User: How does a small helical binder hold a surface where a few nonpolar side chains sit among many charged and polar ones? The target is an SH3 domain-containing protein from Streptomyces, and the binder has 71 residues.

Target sequence: MRKKVMGALSVVALAGLAFSSTPAVAAATAPSGDVSVSATCARGEKVKARESVKIRKTKSISGTALGLFPKGKTACSLKNEKAKWYDSKCGQGSDQFDYINYRGTKGWVPTTCIVLD

Starting binder: QEFPIDLSAFRGPDYPENYERIAAPLSEEELQELRAQLRQRYRESTDPQEKLAYRRFISFIVQNYGLAAAA

This is the structural model for those sequences.
Amino acid sequence: MRKKVMGALSVVALAGLAFSSTPAVAAATAPSGDVSVSATCARGEKVKARESVKIRKTKSISGTALGLFPKGKTACSLKNEKAKWYDSKCGQGSDQFDYINYRGTKGWVPTTCIVLD
Amino acid sequence: QEFPIDLSAFRGPDYPENYERIAAPLSEEELQELRAQLRQRYRESTDPQEKLAYRRFISFIVQNYGLAAAA
Repeated sequence: MRKKVMGALSVVALAGLAFSSTPAVAAATAPSGDVSVSATCARGEKVKARESVKIRKTKSISGTALGLFPKGKTACSLKNEKAKWYDSKCGQGSDQFDYINYRGTKGWVPTTCIVLD
Repeated sequence: QEFPIDLSAFRGPDYPENYERIAAPLSEEELQELRAQLRQRYRESTDPQEKLAYRRFISFIVQNYGLAAAA
């Protein structure tokens, strides 16, 4: 019965510890500031991309792309509007589009490609 | 204290009127609670059409009643 696999004590070895506590680590993290900015959407909803999707100038699944909203990233959705039906984007059909602001790029994405975060 | 939500009211071409009927008599505090409940139902739902309906209603509340995004 080797109960204490909590060899948690292995921690001790790395308790080296002292170094790590000073570091770097805490100070070197990206400033929380950008996280704070991404954590609050003053006038919308925070959304996450289910799949990488183009941010477009118009409410459509085709046409001029202004940028990319990468899978797993978050953005602020400023509004949701109806437009032309699309049969399948990101696994589902809909007539809904979200107008998002991803890192300063504003444009439309199919609502089926995002989730509320 | 959950609001009763009938998904048939959130679909179809006249759903903005149904949203207004539910939301208009509510105070700001009640609207924030409704939004929180809609977000919870959204997380729990496994039906994509149901999720889209909740998403649309949340957007309606936030946009038409000036609610700040909740944490």

Model: It has to cover nonpolar surface while offering partners to the polar groups it takes out of water. All structures and outcomes here are computed, with nothing measured in a lab. Each round edits the best design so far, called the incumbent.

User: Binder P48, in helix 4, rests against target Q92 and hydrogen-bonds to it through the backbone. What does P48Q do?

Model: The calculation has no real preference, so proline stays. Glutamine still lies against target Q92 but lacks the hydrogen bond, which suggests that this bond adds little.

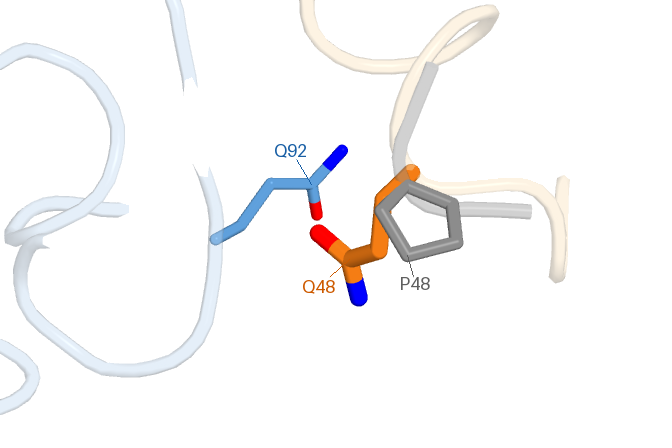
P48Q beside target Q92, with the old side chain gray, the new one orange and the target residue blue. Here and below, any dashes link polar atoms that lie close in one sampled model; the discussion ignores those that don't recur across predictions.

User: Binder R39, in helix 3, forms a salt bridge with target E45 and a hydrogen bond to the backbone of target D117. What about R39N?

Model: Predicted binding is about the same, and the incumbent stands. The shorter asparagine loses both interactions and only grazes target L116. Binder R35 also pairs with target E45, which may cushion the loss.

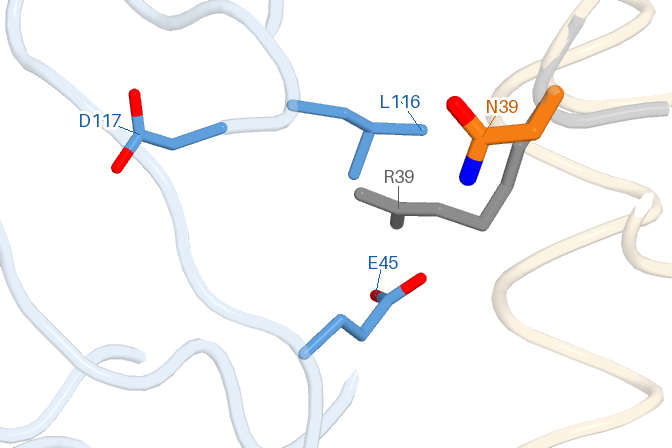
R39N with target E45, L116 and D117.

User: Binder Y42 lies against target L116 and hydrogen-bonds to its backbone. Binder L52 touches target Q96 and T111, with a backbone hydrogen bond to Q96. How does Y42S/L52M fare?

Model: The pair is disfavored by the calculation and dropped. The variant cannot be placed reliably on the target, so its contacts are unknown. Losing the aromatic cover over target L116 is a plausible cause, but neither edit is tested alone.

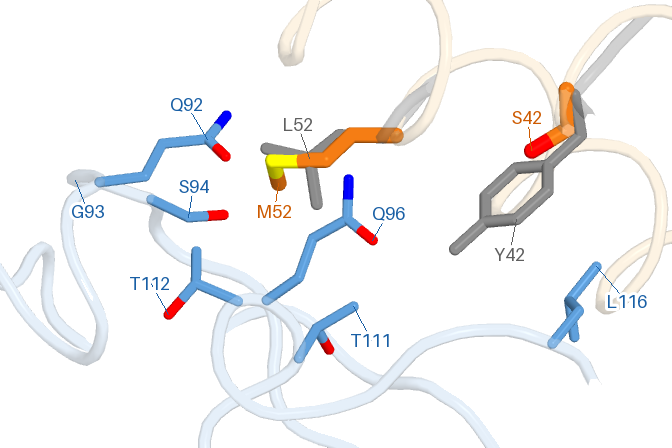
Y42S/L52M laid onto the earlier design's pose, with target residues including Q96, T111 and L116.

User: Binder R55, in helix 4, makes a salt bridge with target D98, hydrogen-bonds to target S77 and leans on target L116. What happens with R55H?

Model: It is predicted to bind far better and becomes the incumbent. Histidine hydrogen-bonds to target D98 and fits against target T111, I114 and L116. The compact ring probably suits this mixed patch because it gives the carboxylate a partner while covering nearby nonpolar surface, outweighing the lost salt bridge and the bond to S77.

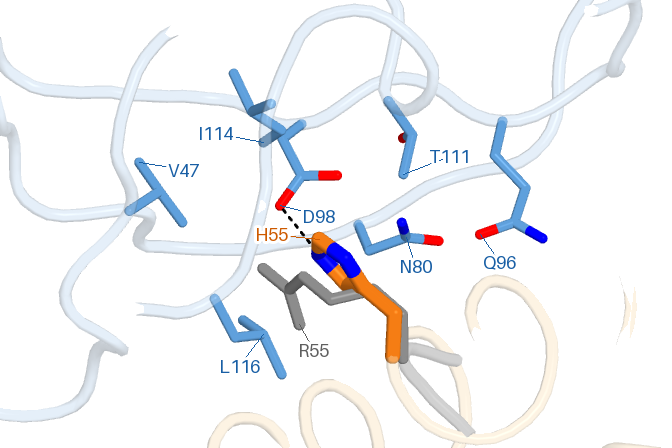
R55H among target residues including D98, T111, I114 and L116.

User: With binder H55 bonded to target D98 and set against that patch, what does H55Y do?

Model: Tyrosine is predicted to bind worse, so histidine stays. The new ring contacts target V47, D98, T111 and L116 and hydrogen-bonds to S77 and D98, but leaves I114. Meanwhile binder R39 trades its bond to target D117 for contact with L116. The larger ring may shift the interface, so added hydrogen bonds need not mean a better fit.

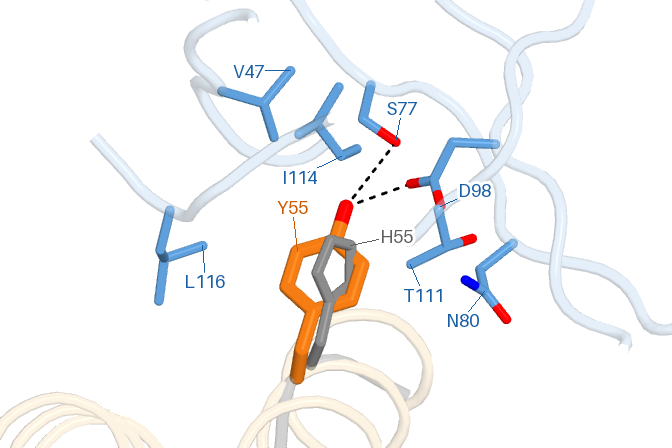
H55Y with target residues including V47, S77, D98 and I114.

User: Binder R39 still reaches target E45 and D117, while binder Q63, in helix 4, lies against target K79. How does R39Q/Q63V do?

Model: The calculation strongly disfavors it, and neither edit is kept. Q39 retains only a hydrogen bond to target E45, and V63 still touches target K79. Since R39N is tolerated, suspicion falls on valine, whose branched side chain suits helices poorly. That earlier round uses a different incumbent, however, and these edits are not separated.

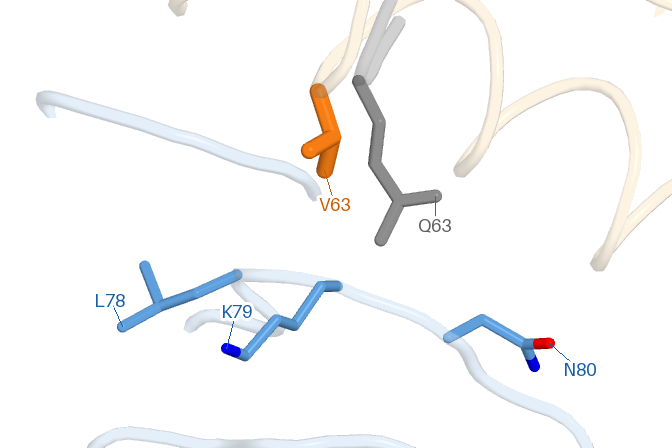
Q63V beside target L78, K79 and N80.

User: Binder R56, in helix 4, forms a salt bridge with target D95 and rests on target Q96. What about R56A?

Model: The prediction hardly moves, and arginine remains. Alanine just brushes target N80 and Q96, while binder Y15 gains contact with target K82. Either the salt bridge is worth little, as is common near solvent, or the new contact offsets its loss.

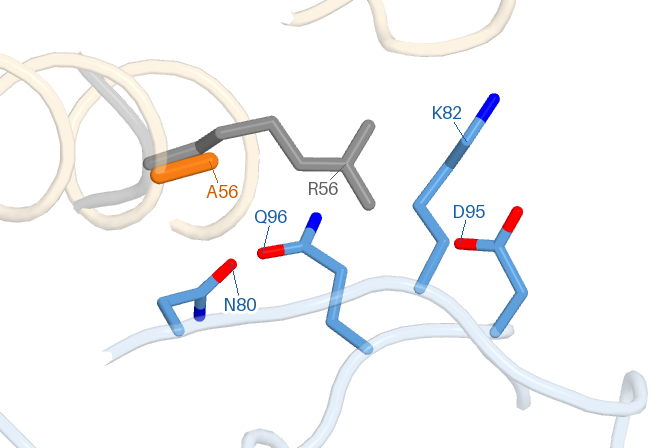
R56A with target N80, K82, D95 and Q96.

User: Binder G66, in the loop after helix 4, has a glancing contact with target R43. Does G66A matter?

Model: It comes out about level and is not adopted. Alanine meets target R43 just as lightly, so the added methyl group seems to find little to cover.

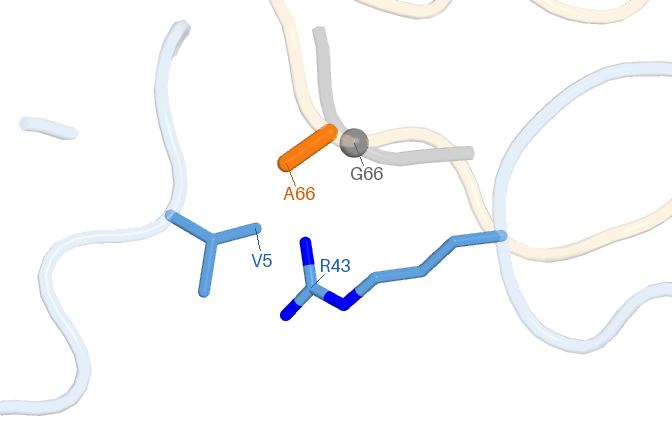
G66A with target V5 and R43.

User: Binder I58, in helix 4, sits against target E45. What comes of I58L?

Model: This edit is disfavored by the calculation, leaving isoleucine in place. Leucine touches target L116 as well as E45, so the contacts do not explain the decline. Moving the side chain's branch point may spoil the local fit.

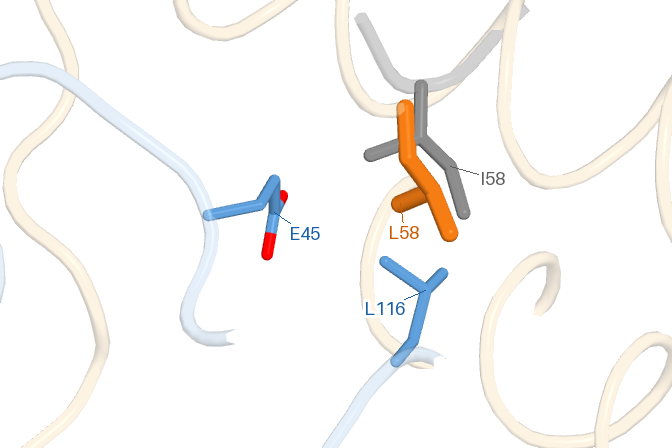
I58L beside target E45 and L116.

User: Back at binder R56, with its salt bridge to target D95 and contact with Q96, what does R56L do?

Model: It is predicted to bind far worse and is discarded. Leucine keeps the contact with target Q96 but has no salt bridge, and binder L52 loses touch with target T111. Alanine also removes the charge without such a penalty, so the likelier problem is a branched, nonpolar group crowding polar neighbors and disturbing L52.

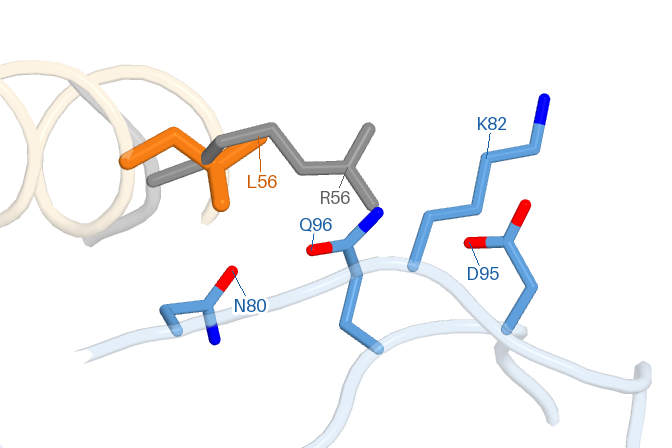
R56L with target N80, K82, D95 and Q96.

User: Binder Q63 rests against target K79. How does Q63L compare?

Model: Predicted binding is worse, so glutamine is retained. Leucine only skims target L78 and K79. It is a good helix former, which points toward a preference for glutamine's polar end or slimmer shape here. That would also fit the pair containing Q63V.

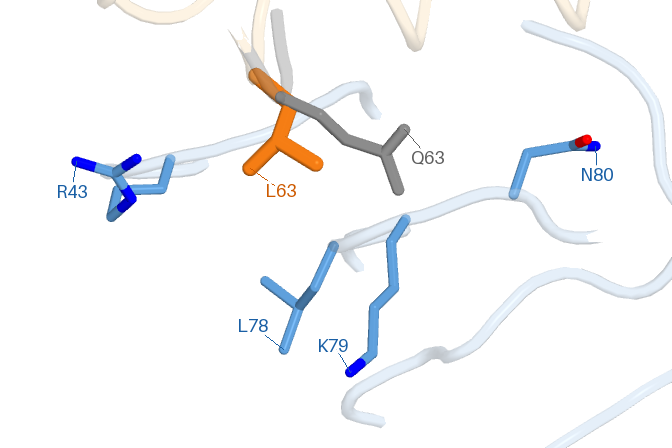
Q63L with target R43, L78, K79 and N80.

User: Binder Y19, in helix 2, makes no consistent contact with the target. What about Y19M?

Model: The calculation favors it, and it joins R55H in the incumbent. Methionine makes no lasting contact either, but binder Y15 now settles against target K82. A flexible side chain may let helix 2 adjust, though the same Y15 contact appears with R56A without a gain, so it is an incomplete explanation.

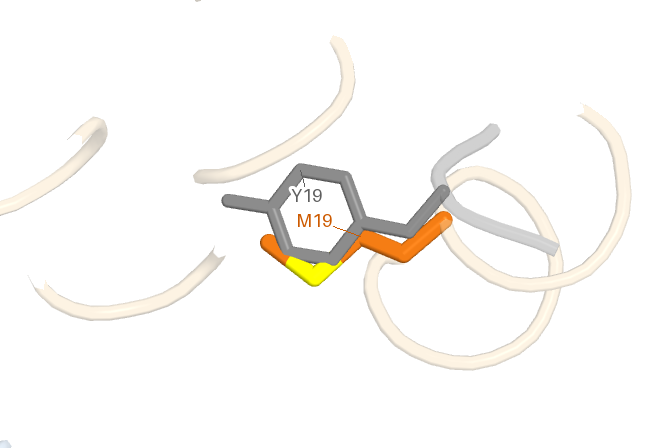
Y19M, with no target residue close enough to be drawn.

User: Binder Q49, in helix 4, grazes target G93, and binder A71, at the chain's end, has no regular partner on the target. What does Q49M/A71Q give?

Model: Together they are predicted to bind better, and both are carried forward. Neither new residue holds a contact with the target, and a backbone hydrogen bond that binder G66 makes to target R43 in the preceding incumbent disappears. The contacts do not account for the gain, and neither edit can be credited alone.

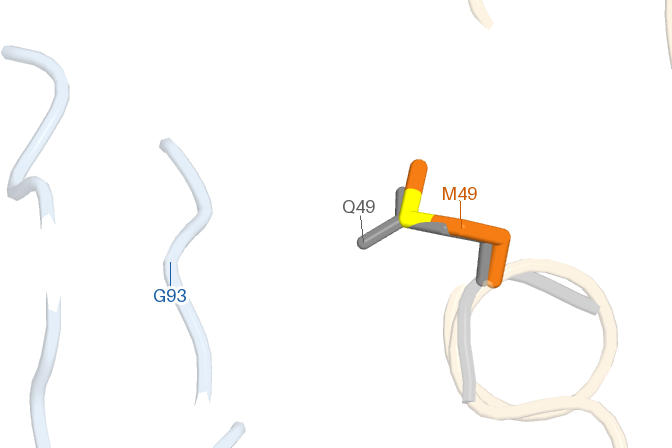
Q49M near target G93.

User: Binder A70, in the tail, has no persistent contact with the target. And A70P?

Model: The calculation is essentially indifferent, so alanine stays. Proline finds no lasting partner either, and restricting the backbone here appears to matter little.

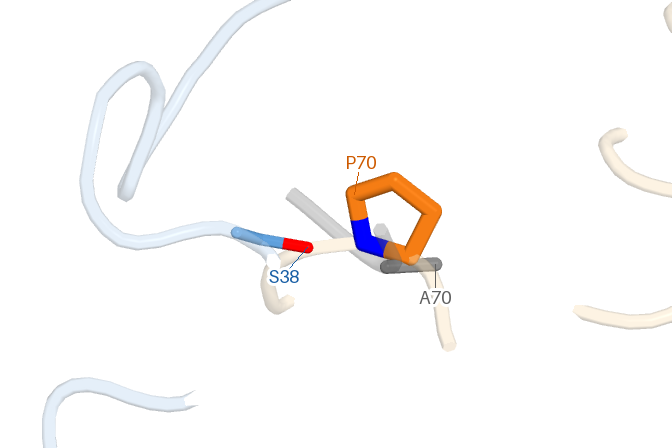
A70P near target S38, with the old binder laid onto the new pose.

User: Binder F10, in helix 1, also lacks a stable contact with the target. How does F10L fare?

Model: It is predicted to bind worse and is set aside. Leucine does not engage the target, yet binder L52 loses its packing and backbone hydrogen bond with target Q96, and binder R56 loses its salt bridge to target D95. Phenylalanine may support the fold that positions helix 4.

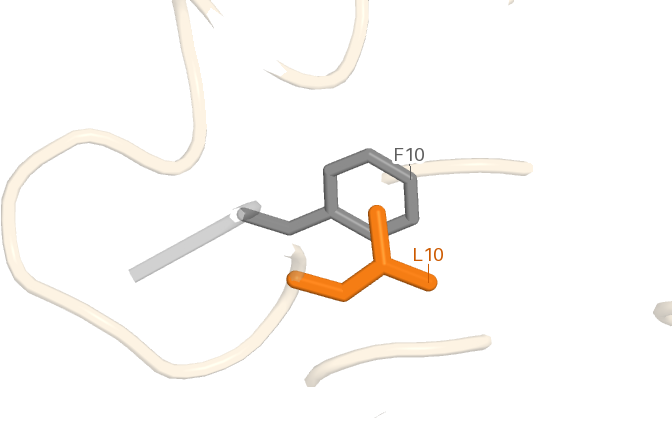
F10L, with no target residue near enough to be shown.

User: Binder E44, in helix 3, has no sustained contact with the target. What does E44Q change?

Model: Predicted binding is roughly unchanged, and glutamate is kept. Glutamine likewise gains no partner on the target, suggesting that this charge has little bearing on the interface.

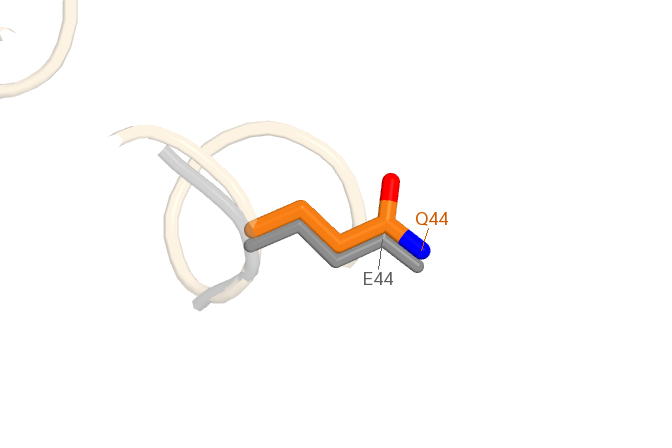
E44Q, with no target residue in drawing range.

User: Which design comes out best overall?

Model: It carries Y19M/Q49M/R55H/A71Q and is predicted to bind far better than the start, with a confidently modelled interface.

Final binder: QEFPIDLSAFRGPDYPENMERIAAPLSEEELQELRAQLRQRYRESTDPMEKLAYHRFISFIVQNYGLAAAQ

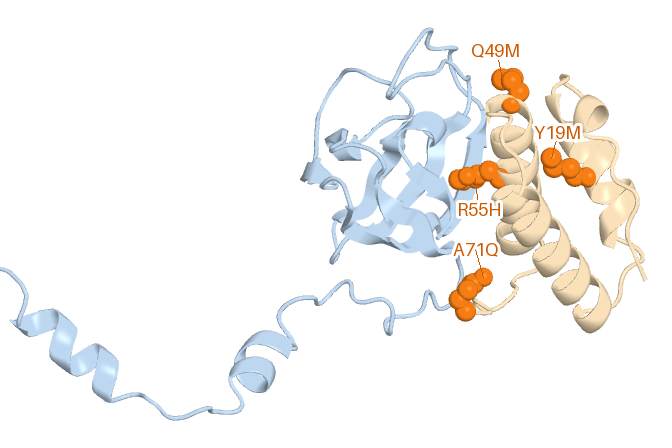
The whole final complex, with the target pale blue, the binder pale orange and the side chains of Y19M/Q49M/R55H/A71Q as orange spheres.

User: What does this target want from a binder?

Model: The predictions favor an interface carried by helix 4, with histidine at binder position 55 bonding to target D98 and covering T111, I114 and L116. Arginine and tyrosine both do less well there. Around it, binder Y42 and I58 cover target L116, binder L52 meets target Q96, T111 and T112, and binder V62 rests on target G44 and E45. Isoleucine is favored over leucine at 58, and Y42 with L52 over the serine and methionine pair.

Among the polar contacts, binder R35 and R39 pair with target E45, and binder R56 with target D95. The calculation tolerates a small residue at 39 or 56, but disfavors leucine at 56 and prefers glutamine to leucine at 63, beside target K79. Away from the interface, it favors binder F10, M19 and the M49/Q71 combination. The predictions thus advise against a larger ring at 55, branched nonpolar side chains at 56 and 63, and assuming that a residue is free to change because it does not touch the target.